A phenylalanine sits on a helix of the target, a DUF1508 domain-containing protein, in a site that also takes in several strands and loops. The starting design against this site is an 85-residue minibinder. Every structure and change in binding described here is computed, and none is measured at the bench.

Target sequence: MGLKRRPIYVSQRENPRGDFWYTVRGGNGENVLTSKMYRERWRAIRAARAFIASIAPAPVTFTYWTGPTPQAERDGRGRGRVEHHTERIR

Starting binder sequence: SDEERARFEAALARQAPYMSEESQRIVREAFELQRRDPEEASRQRYRVILDIGGEEQEMIAKSPYLVIYLLDLVGKIKMTVTPLQ

The predicted pose of the binder on its target:
Amino acid sequence: MGLKRRPIYVSQRENPRGDFWYTVRGGNGENVLTSKMYRERWRAIRAARAFIASIAPAPVTFTYWTGPTPQAERDGRGRGRVEHHTERIR
Amino acid sequence: SDEERARFEAALARQAPYMSEESQRIVREAFELQRRDPEEASRQRYRVILDIGGEEQEMIAKSPYLVIYLLDLVGKIKMTVTPLQ
């Protein structure tokens, strides 16, 4: 617990029921903080980016999804490919 | 330990202007619970609300340790902490 600038991992998550959220895992004990649920993927990603911008300077690995949502994939209505992205921030 | 307490008090002092007195009290109680009874602490959950750019973000911290971690991680951001049962 200090001003150590350990890596932080922020992951946008989703499930087949159409819920979207993000989690935060620090290098300090590999703990999980869980955001509330969002109704749309882009809202969860926006919230995660705002959180990342608001915390003290630290290396952040941000992962998120693009492409069809899980529900769209199940319904055969997806366009494009589901992709998982990794960004290094700071 | 005395060092651990000193680090906690410094982090709380930095965030105190952005927290209600009630939230500060809850965080102190969380710190003491984590030190006194880690097993019971592992069963406590906290709702944390951060006001980021005028928009509130809600997070669930699954132990007092994670609340303390957030306290040390966030900067000058309004922060509200509420225990969950």
């Amino acid at each position: 617990m200090g001003l150590k600038r350990r890596p932080i991992y922020v992951s946008q998550r989703e499930n087949p029921r159409g819920d979207f959220w993000y989690t935060v895992r620090g290098g300090n004990g590999e703990n999980v903080l869980t955001s509330k649920m969002y109704r749309e993927r882009w809202r969860a990603i926006r919230a995660a980016r705002a959180f990342i911008a608001s915390i003290a300077p630290a290396p952040v690995t941000f992962t998120y999804w693009t492409g069809p949502t899980p529900q769209a994939e199940r319904d055969g209505r997806g366009r494009g490919r589901v992709e998982h992205h990794t960004e290094r921030i700071r | 330990s005395d060092e651990e307490r000193a680090r906690f008090e410094a982090a709380l002092a930095r965030q105190a202007p952005y927290m209600s007195e009630e939230s500060q009290r809850i965080v102190r109680e969380a710190f003491e619970l984590q030190r006194r009874d880690p097993e019971e602490a592992s069963r406590q959950r906290y709702r944390v609300i951060l006001d980021i750019g005028g928009e509130e973000q809600e997070m669930i911290a699954k132990s007092p340790y994670l609340v303390i971690y957030l306290l040390d991680l966030v900067g000058k951001i309004k922060m509200t902490v509420t225990p969950l049962q």

That phenylalanine is target F51, and binder L50, I52, M59 and L70 gather around it. The binder's second strand pairs with the target through backbone hydrogen bonds, from E58 to target K36 and from I60 to target T34. Its fourth helix lies across target N31, L33, I8 and I55.

Each round makes one substitution in the parent, the best binder so far.

## Round 1: I68T

Binder I68, in the fourth helix, has no stable contact with the target. Computationally, the binder carrying I68T binds less favorably than the parent, which stays. T68 makes no lasting contact either, but binder L70 leaves target F51 and binder Y69 moves from target L33 to V32. Threonine may unsettle the helix.

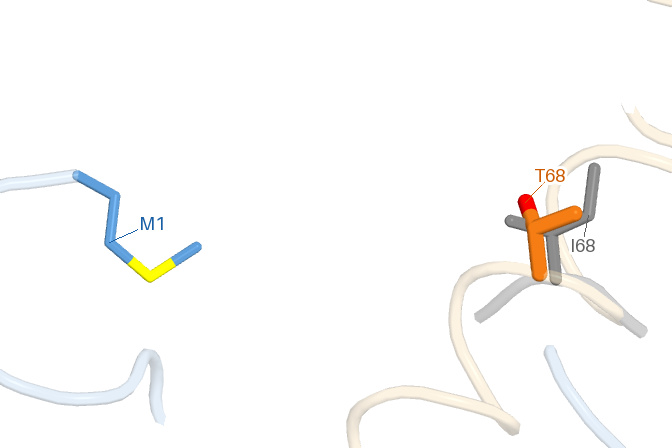
I68T near target M1, with the old side chain gray, the new one orange and the target blue. Each close-up shows one of several predicted models, with close polar atoms joined by dashes; a bond that most other predictions lack is treated as absent in the text.

## Round 2: D72E

Binder D72, a turn further along, only grazes target L3. In the prediction, D72E seems to hurt binding badly, and it is dropped. E72 finds no steady partner, and binder L66 and Y69 lose target N31 and L33, respectively. The charge is unchanged, so the longer side chain is the likely cause.

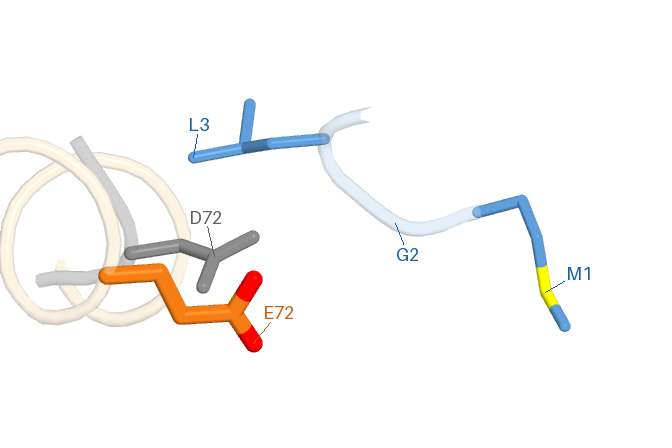
D72E with target M1, G2 and L3.

## Round 3: I77L

Binder I77 lies in a loop and rests against target S54. With I77L, the modelled binder underperforms the parent by a wide margin and is set aside. Leucine still meets S54, while binder Y69 loses target L33. The contacts do little to explain so large a drop.

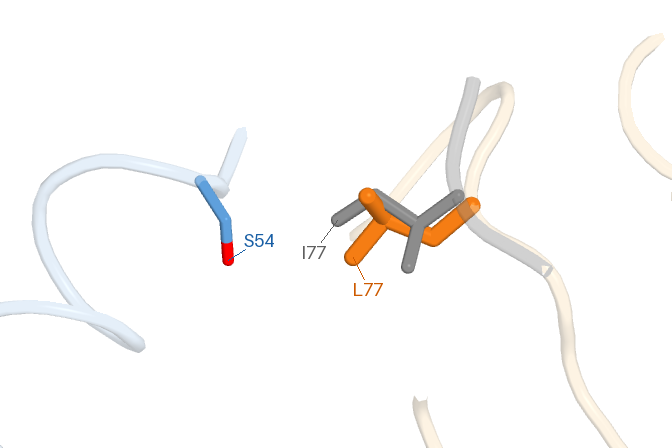
I77L with target S54.

## Round 4: P64S

Binder P64, early in the fourth helix, has no steady target partner. For P64S, predicted association is strongly disfavored relative to the parent, so proline stays. Serine also makes no contact. Binder G75 gains a backbone hydrogen bond with target S54, but binder Y69 and L70 lose target L33 and F51. Proline's rigidity may help position the helix.

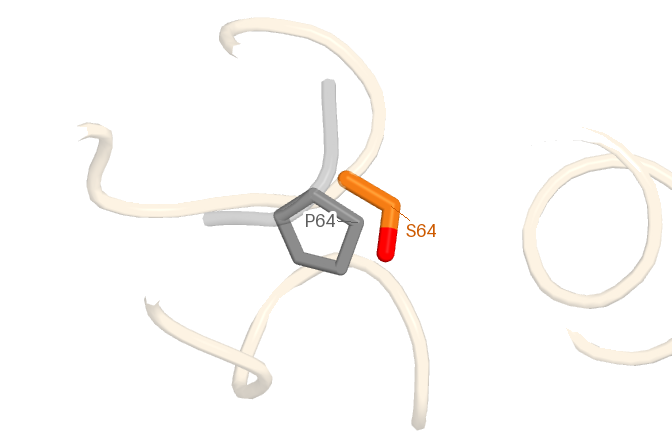
P64S, with no target residue near enough to draw.

## Round 5: Q57L

Binder Q57, in the second strand, lies against target A47 and hydrogen-bonds to its backbone and to target Y22. For Q57L, computed binding is much lower, and the parent stands. Leucine touches target F51 but can form neither bond, which suggests that this spot needs a polar side chain.

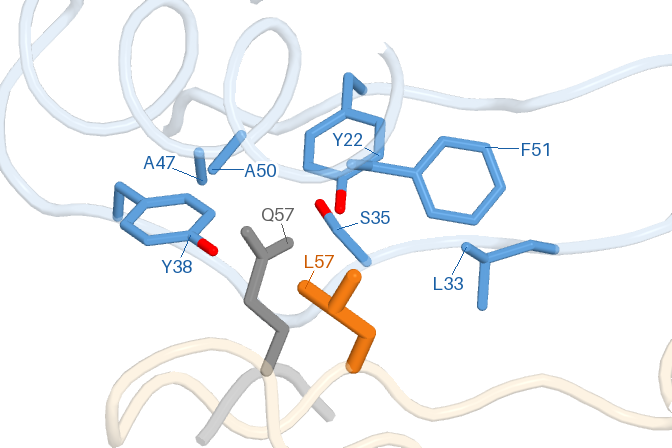
Q57L among target residues including Y22, A47 and F51.

## Round 6: A61I

Binder A61, on the same strand, just brushes target L33. The prediction flags A61I as probably looser than the parent, and it is not kept. Isoleucine does settle against L33, but binder M59 loses target F51 and the fourth helix changes partners. The added bulk may crowd its neighbors.

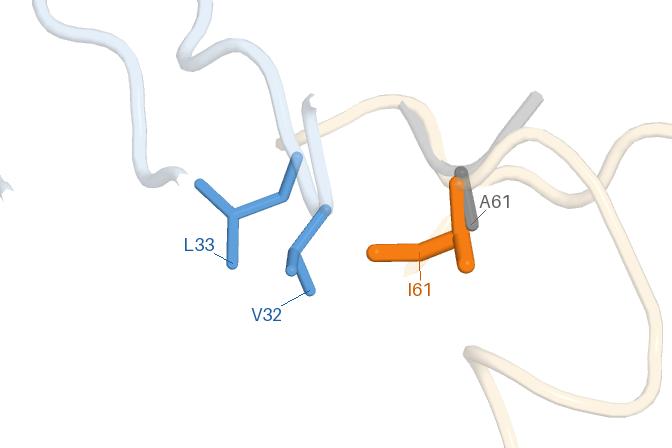
A61I with target V32 and L33.

## Round 7: I68M

This substitution returns to binder I68, which has no steady hold on the target. Computationally, I68M binds comparably to the parent and is not adopted. Methionine skims target M1 and the binder shifts. Binder E55 gains a hydrogen bond to target Y38 while binder Q57 loses its bond to target Y22, so gains and losses may cancel.

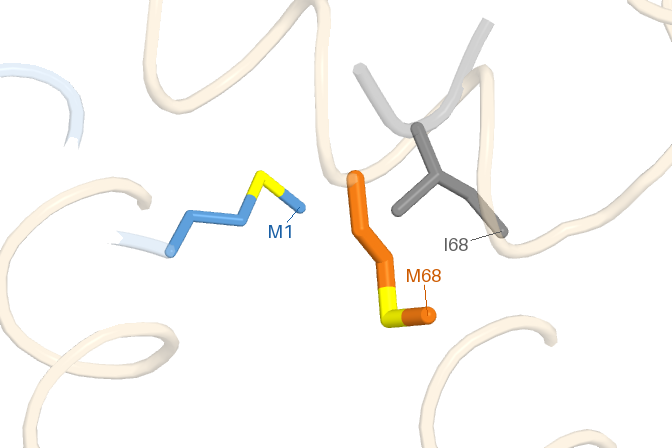
I68M with target M1.

## Round 8: I52L

Binder I52, in the first strand, fits against A50, F51 and S54 on the target helix. As modelled, I52L seems to hurt binding greatly and is discarded. Leucine keeps only A50. Isoleucine branches closer to the backbone, and that shape probably suits this surface better.

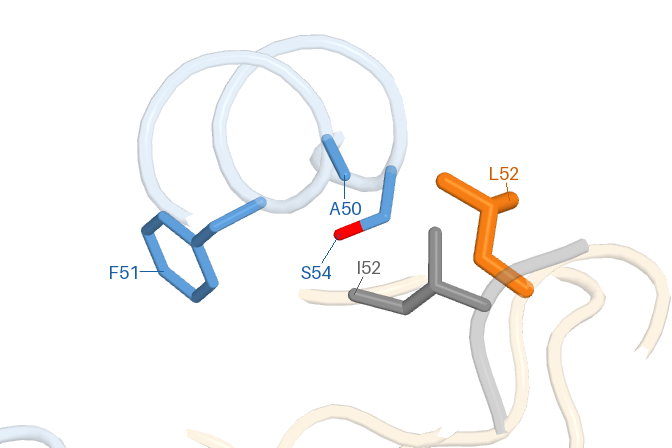
I52L with target A50, F51 and S54.

## Round 9: M59Y

Binder M59 reaches from the second strand to target Y22, L33 and F51. The M59Y binder is predicted to underperform the parent, which remains. Tyrosine hydrogen-bonds to Y22 and touches target L33 and S35, but gives up F51. Binder Q57 and E58 also lose their bonds to the backbone of target A47 and K36, so the rigid ring may disturb the strand pairing.

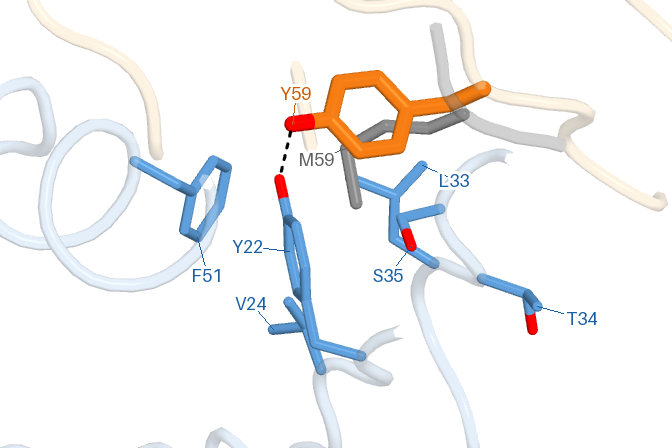
M59Y among target residues including Y22, L33, S35 and F51.

## Round 10: L73M

Binder L73, late in the fourth helix, touches target I8 and I55 and shares a backbone hydrogen bond with target A56. For L73M, predicted association is strongly favored over the parent, and this design becomes the new parent.

M73 itself has no lasting target contact. Instead the binder reseats, bringing its V48 onto target L33, M59 onto target S35 and L66 onto target E30, while M59 gives up target F51. The gain probably comes from this new placement. Binder Y69 loses target L33 here too, so that loss alone is a poor explanation for earlier setbacks.

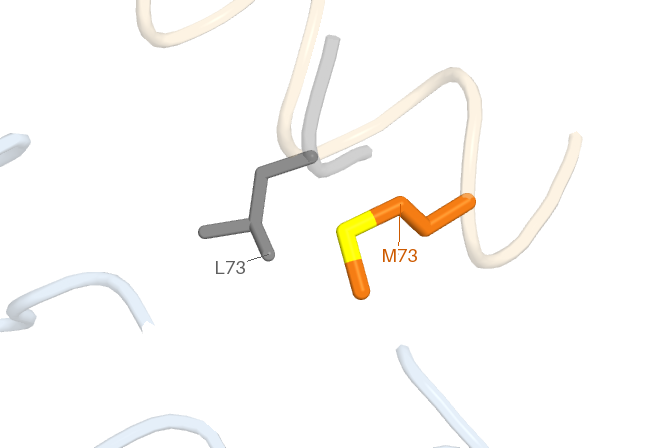
L73M, with the old binder overlaid on the new pose and no target residue near enough to draw.

## Round 11: Y65F

In the new parent, binder Y65 on the fourth helix has no stable target contact. For Y65F, predicted binding holds steady, and tyrosine stays. Phenylalanine also finds no partner, so the hydroxyl appears to contribute little.

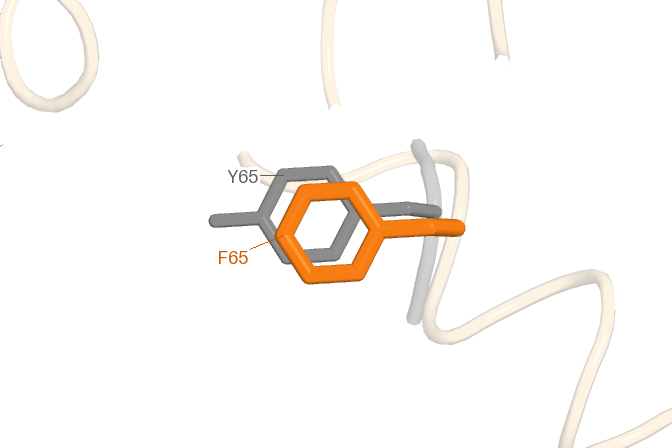
Y65F, with no target residue in drawing range.

## Round 12: D72E

Binder D72 now lacks any steady target contact. The prediction flags D72E as probably far looser than the parent, and it is dropped. Glutamate reaches target L3 and the binder moves: its M73 meets target I8 and A56, while V48 loses target L33 and M59 loses target T34 and S35. The longer side chain seems to favor a placement closer to the starting one.

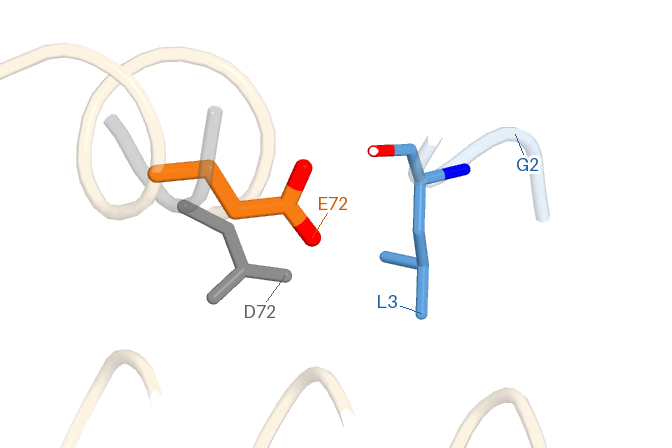
D72E with target G2 and L3.

## Round 13: I68T

Binder I68 has no regular target partner in this parent either. Computationally, I68T binds far less favorably and is rejected. Threonine gains no contact, yet the binder shifts, its V48 leaving target L33 and its M59 returning to target F51. Since methionine is tolerated in round 7, the helix may need a sizeable nonpolar residue here.

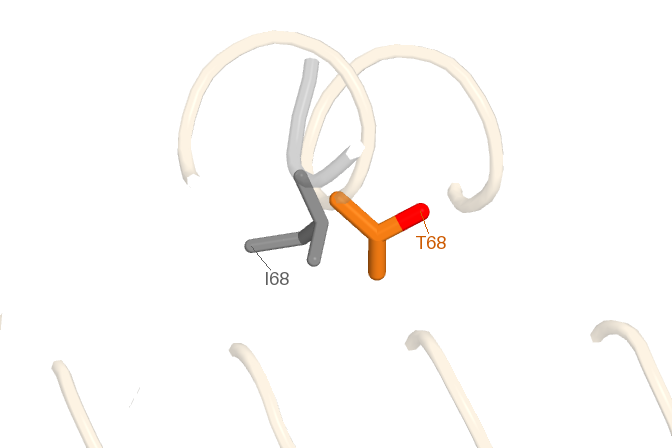
I68T, with no target residue close enough to show.

## Round 14: I77S

Binder I77 still leans on target S54. In the prediction, I77S seems to hurt binding severely, so isoleucine stays. Serine scarcely reaches S54, and as the binder moves, its L50 and I52 lose target F51 and S54, respectively. Taken with I77L, this suggests that both the size and the shape of isoleucine matter.

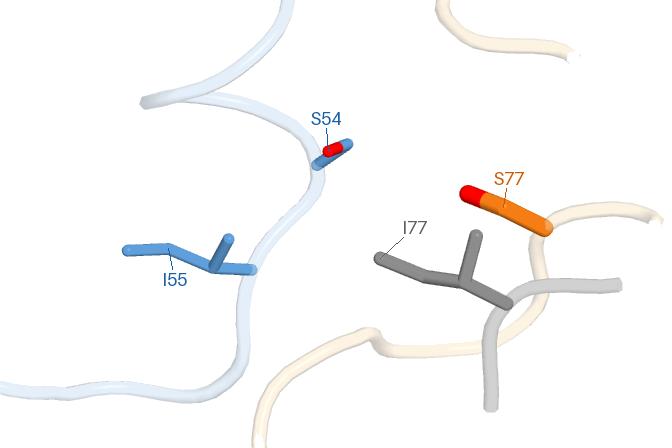
I77S with target S54 and I55.

## Round 15: P64S

Binder P64 remains without a steady target contact. With P64S, the modelled binder falls far short of the parent and is set aside. Serine has no partner, but the binder slides, and its V48 and M59 lose the same contacts as in round 12. Proline again appears to act indirectly, perhaps by holding the helix in place.

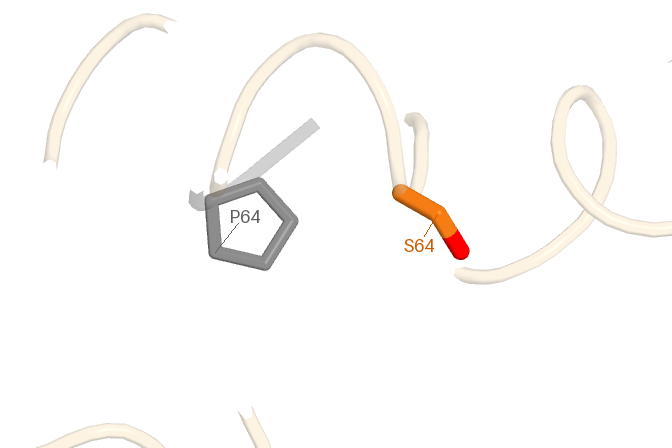
P64S, with the old binder overlaid on the new pose and no target residue in drawing range.

## Round 16: E21D

Binder E21, in the second helix, makes no lasting contact with the target. For E21D, expected association is on par with the parent, which is retained. Aspartate makes none either, and shortening an acid outside the interface plausibly changes little.

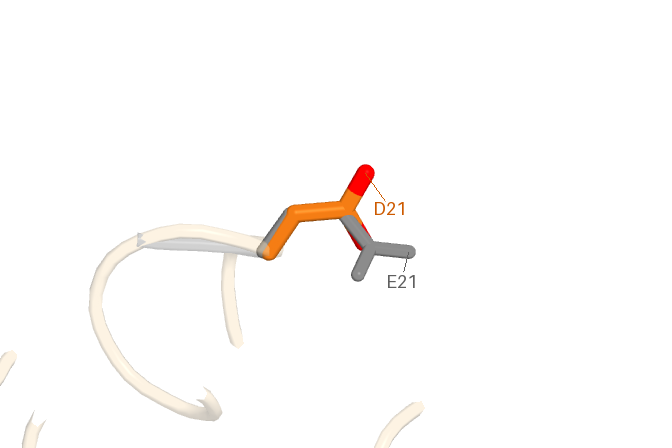
E21D, with no target residue near enough to draw.

## Round 17: I60Y

Binder I60 engages the target only through backbone hydrogen bonding with T34. For I60Y, predicted binding is higher, and the substitution joins L73M in the parent. Tyrosine preserves the backbone pairing and also lies against target S35 and K36. The broad ring probably helps by covering more surface beside the paired strands.

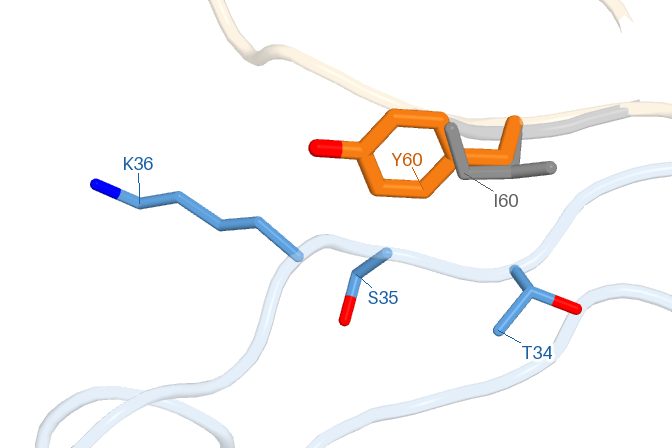
I60Y with target T34, S35 and K36.

## Round 18: V67I

Binder V67, in the fourth helix, nestles against target V32 and L33. The prediction flags V67I as probably looser than the parent, so valine stays. Isoleucine keeps only L33, and binder L70 also loses V32. The fit may be too snug for an extra carbon.

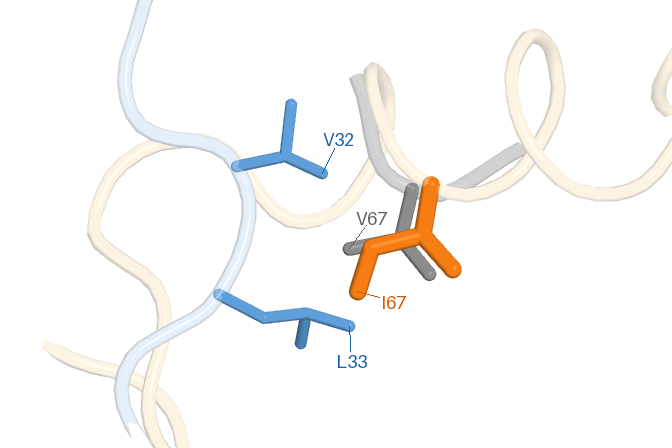
V67I with target V32 and L33.

## Round 19: L70I

Binder L70, on the same helix, touches target I8 and V32. Computationally, L70I binds comparably to the parent and is not carried forward. Isoleucine keeps both partners, so this position seems to accept either branching pattern.

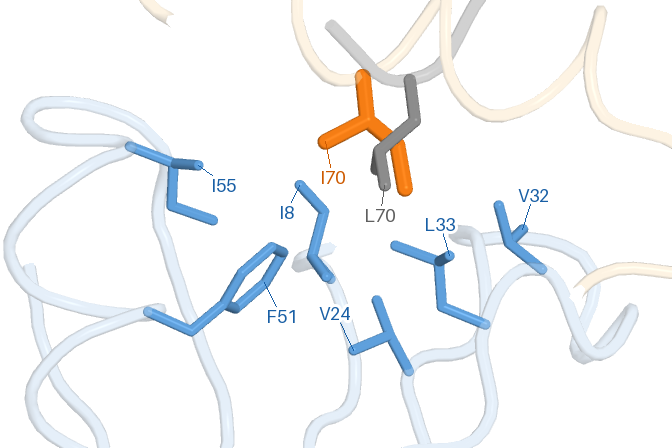
L70I among target residues including I8, V32 and L33.

## The resulting design

The best design carries L73M and I60Y. It is predicted to bind far better than the start, and its interface is modelled with confidence.

Final binder sequence: SDEERARFEAALARQAPYMSEESQRIVREAFELQRRDPEEASRQRYRVILDIGGEEQEMYAKSPYLVIYLLDMVGKIKMTVTPLQ

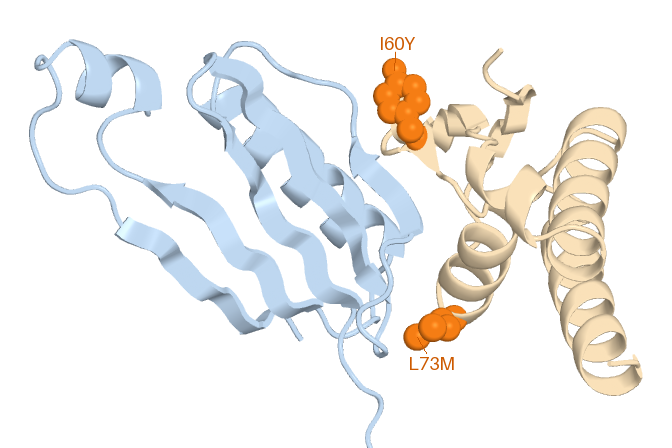
The whole final complex, with the target pale blue, the binder pale orange and the side chains changed by I60Y and L73M as orange spheres.

## What this target wants

The predictions favor a binder strand paired with the backbone of target T34 and K36, through binder positions 60 and 58. On that strand they favor glutamine at 57 for hydrogen bonds to target Y22 and A47, flexible methionine at 59, tyrosine at 60 to cover target S35 and K36, and a small residue at 61.

Nonpolar side chains carry most of the remaining interface. Binder L50, I52 and I77 cover the target helix around F51 and S54, with isoleucine preferred to leucine at both 52 and 77. Binder V48, L66, V67 and L70 cover the patch around target V32 and L33, and binder V74 meets target I55 and A58. Valine is preferred at 67, while 70 takes leucine or isoleucine.

The favored placement also appears to depend on binder residues with no steady target contact: methionine at 73, proline at 64, a sizeable nonpolar residue at 68 and aspartate at 72. The predictions argue against treating these as free positions, against replacing the amide at 57 with a hydrocarbon, and against adding bulk at 59, 61 or 67.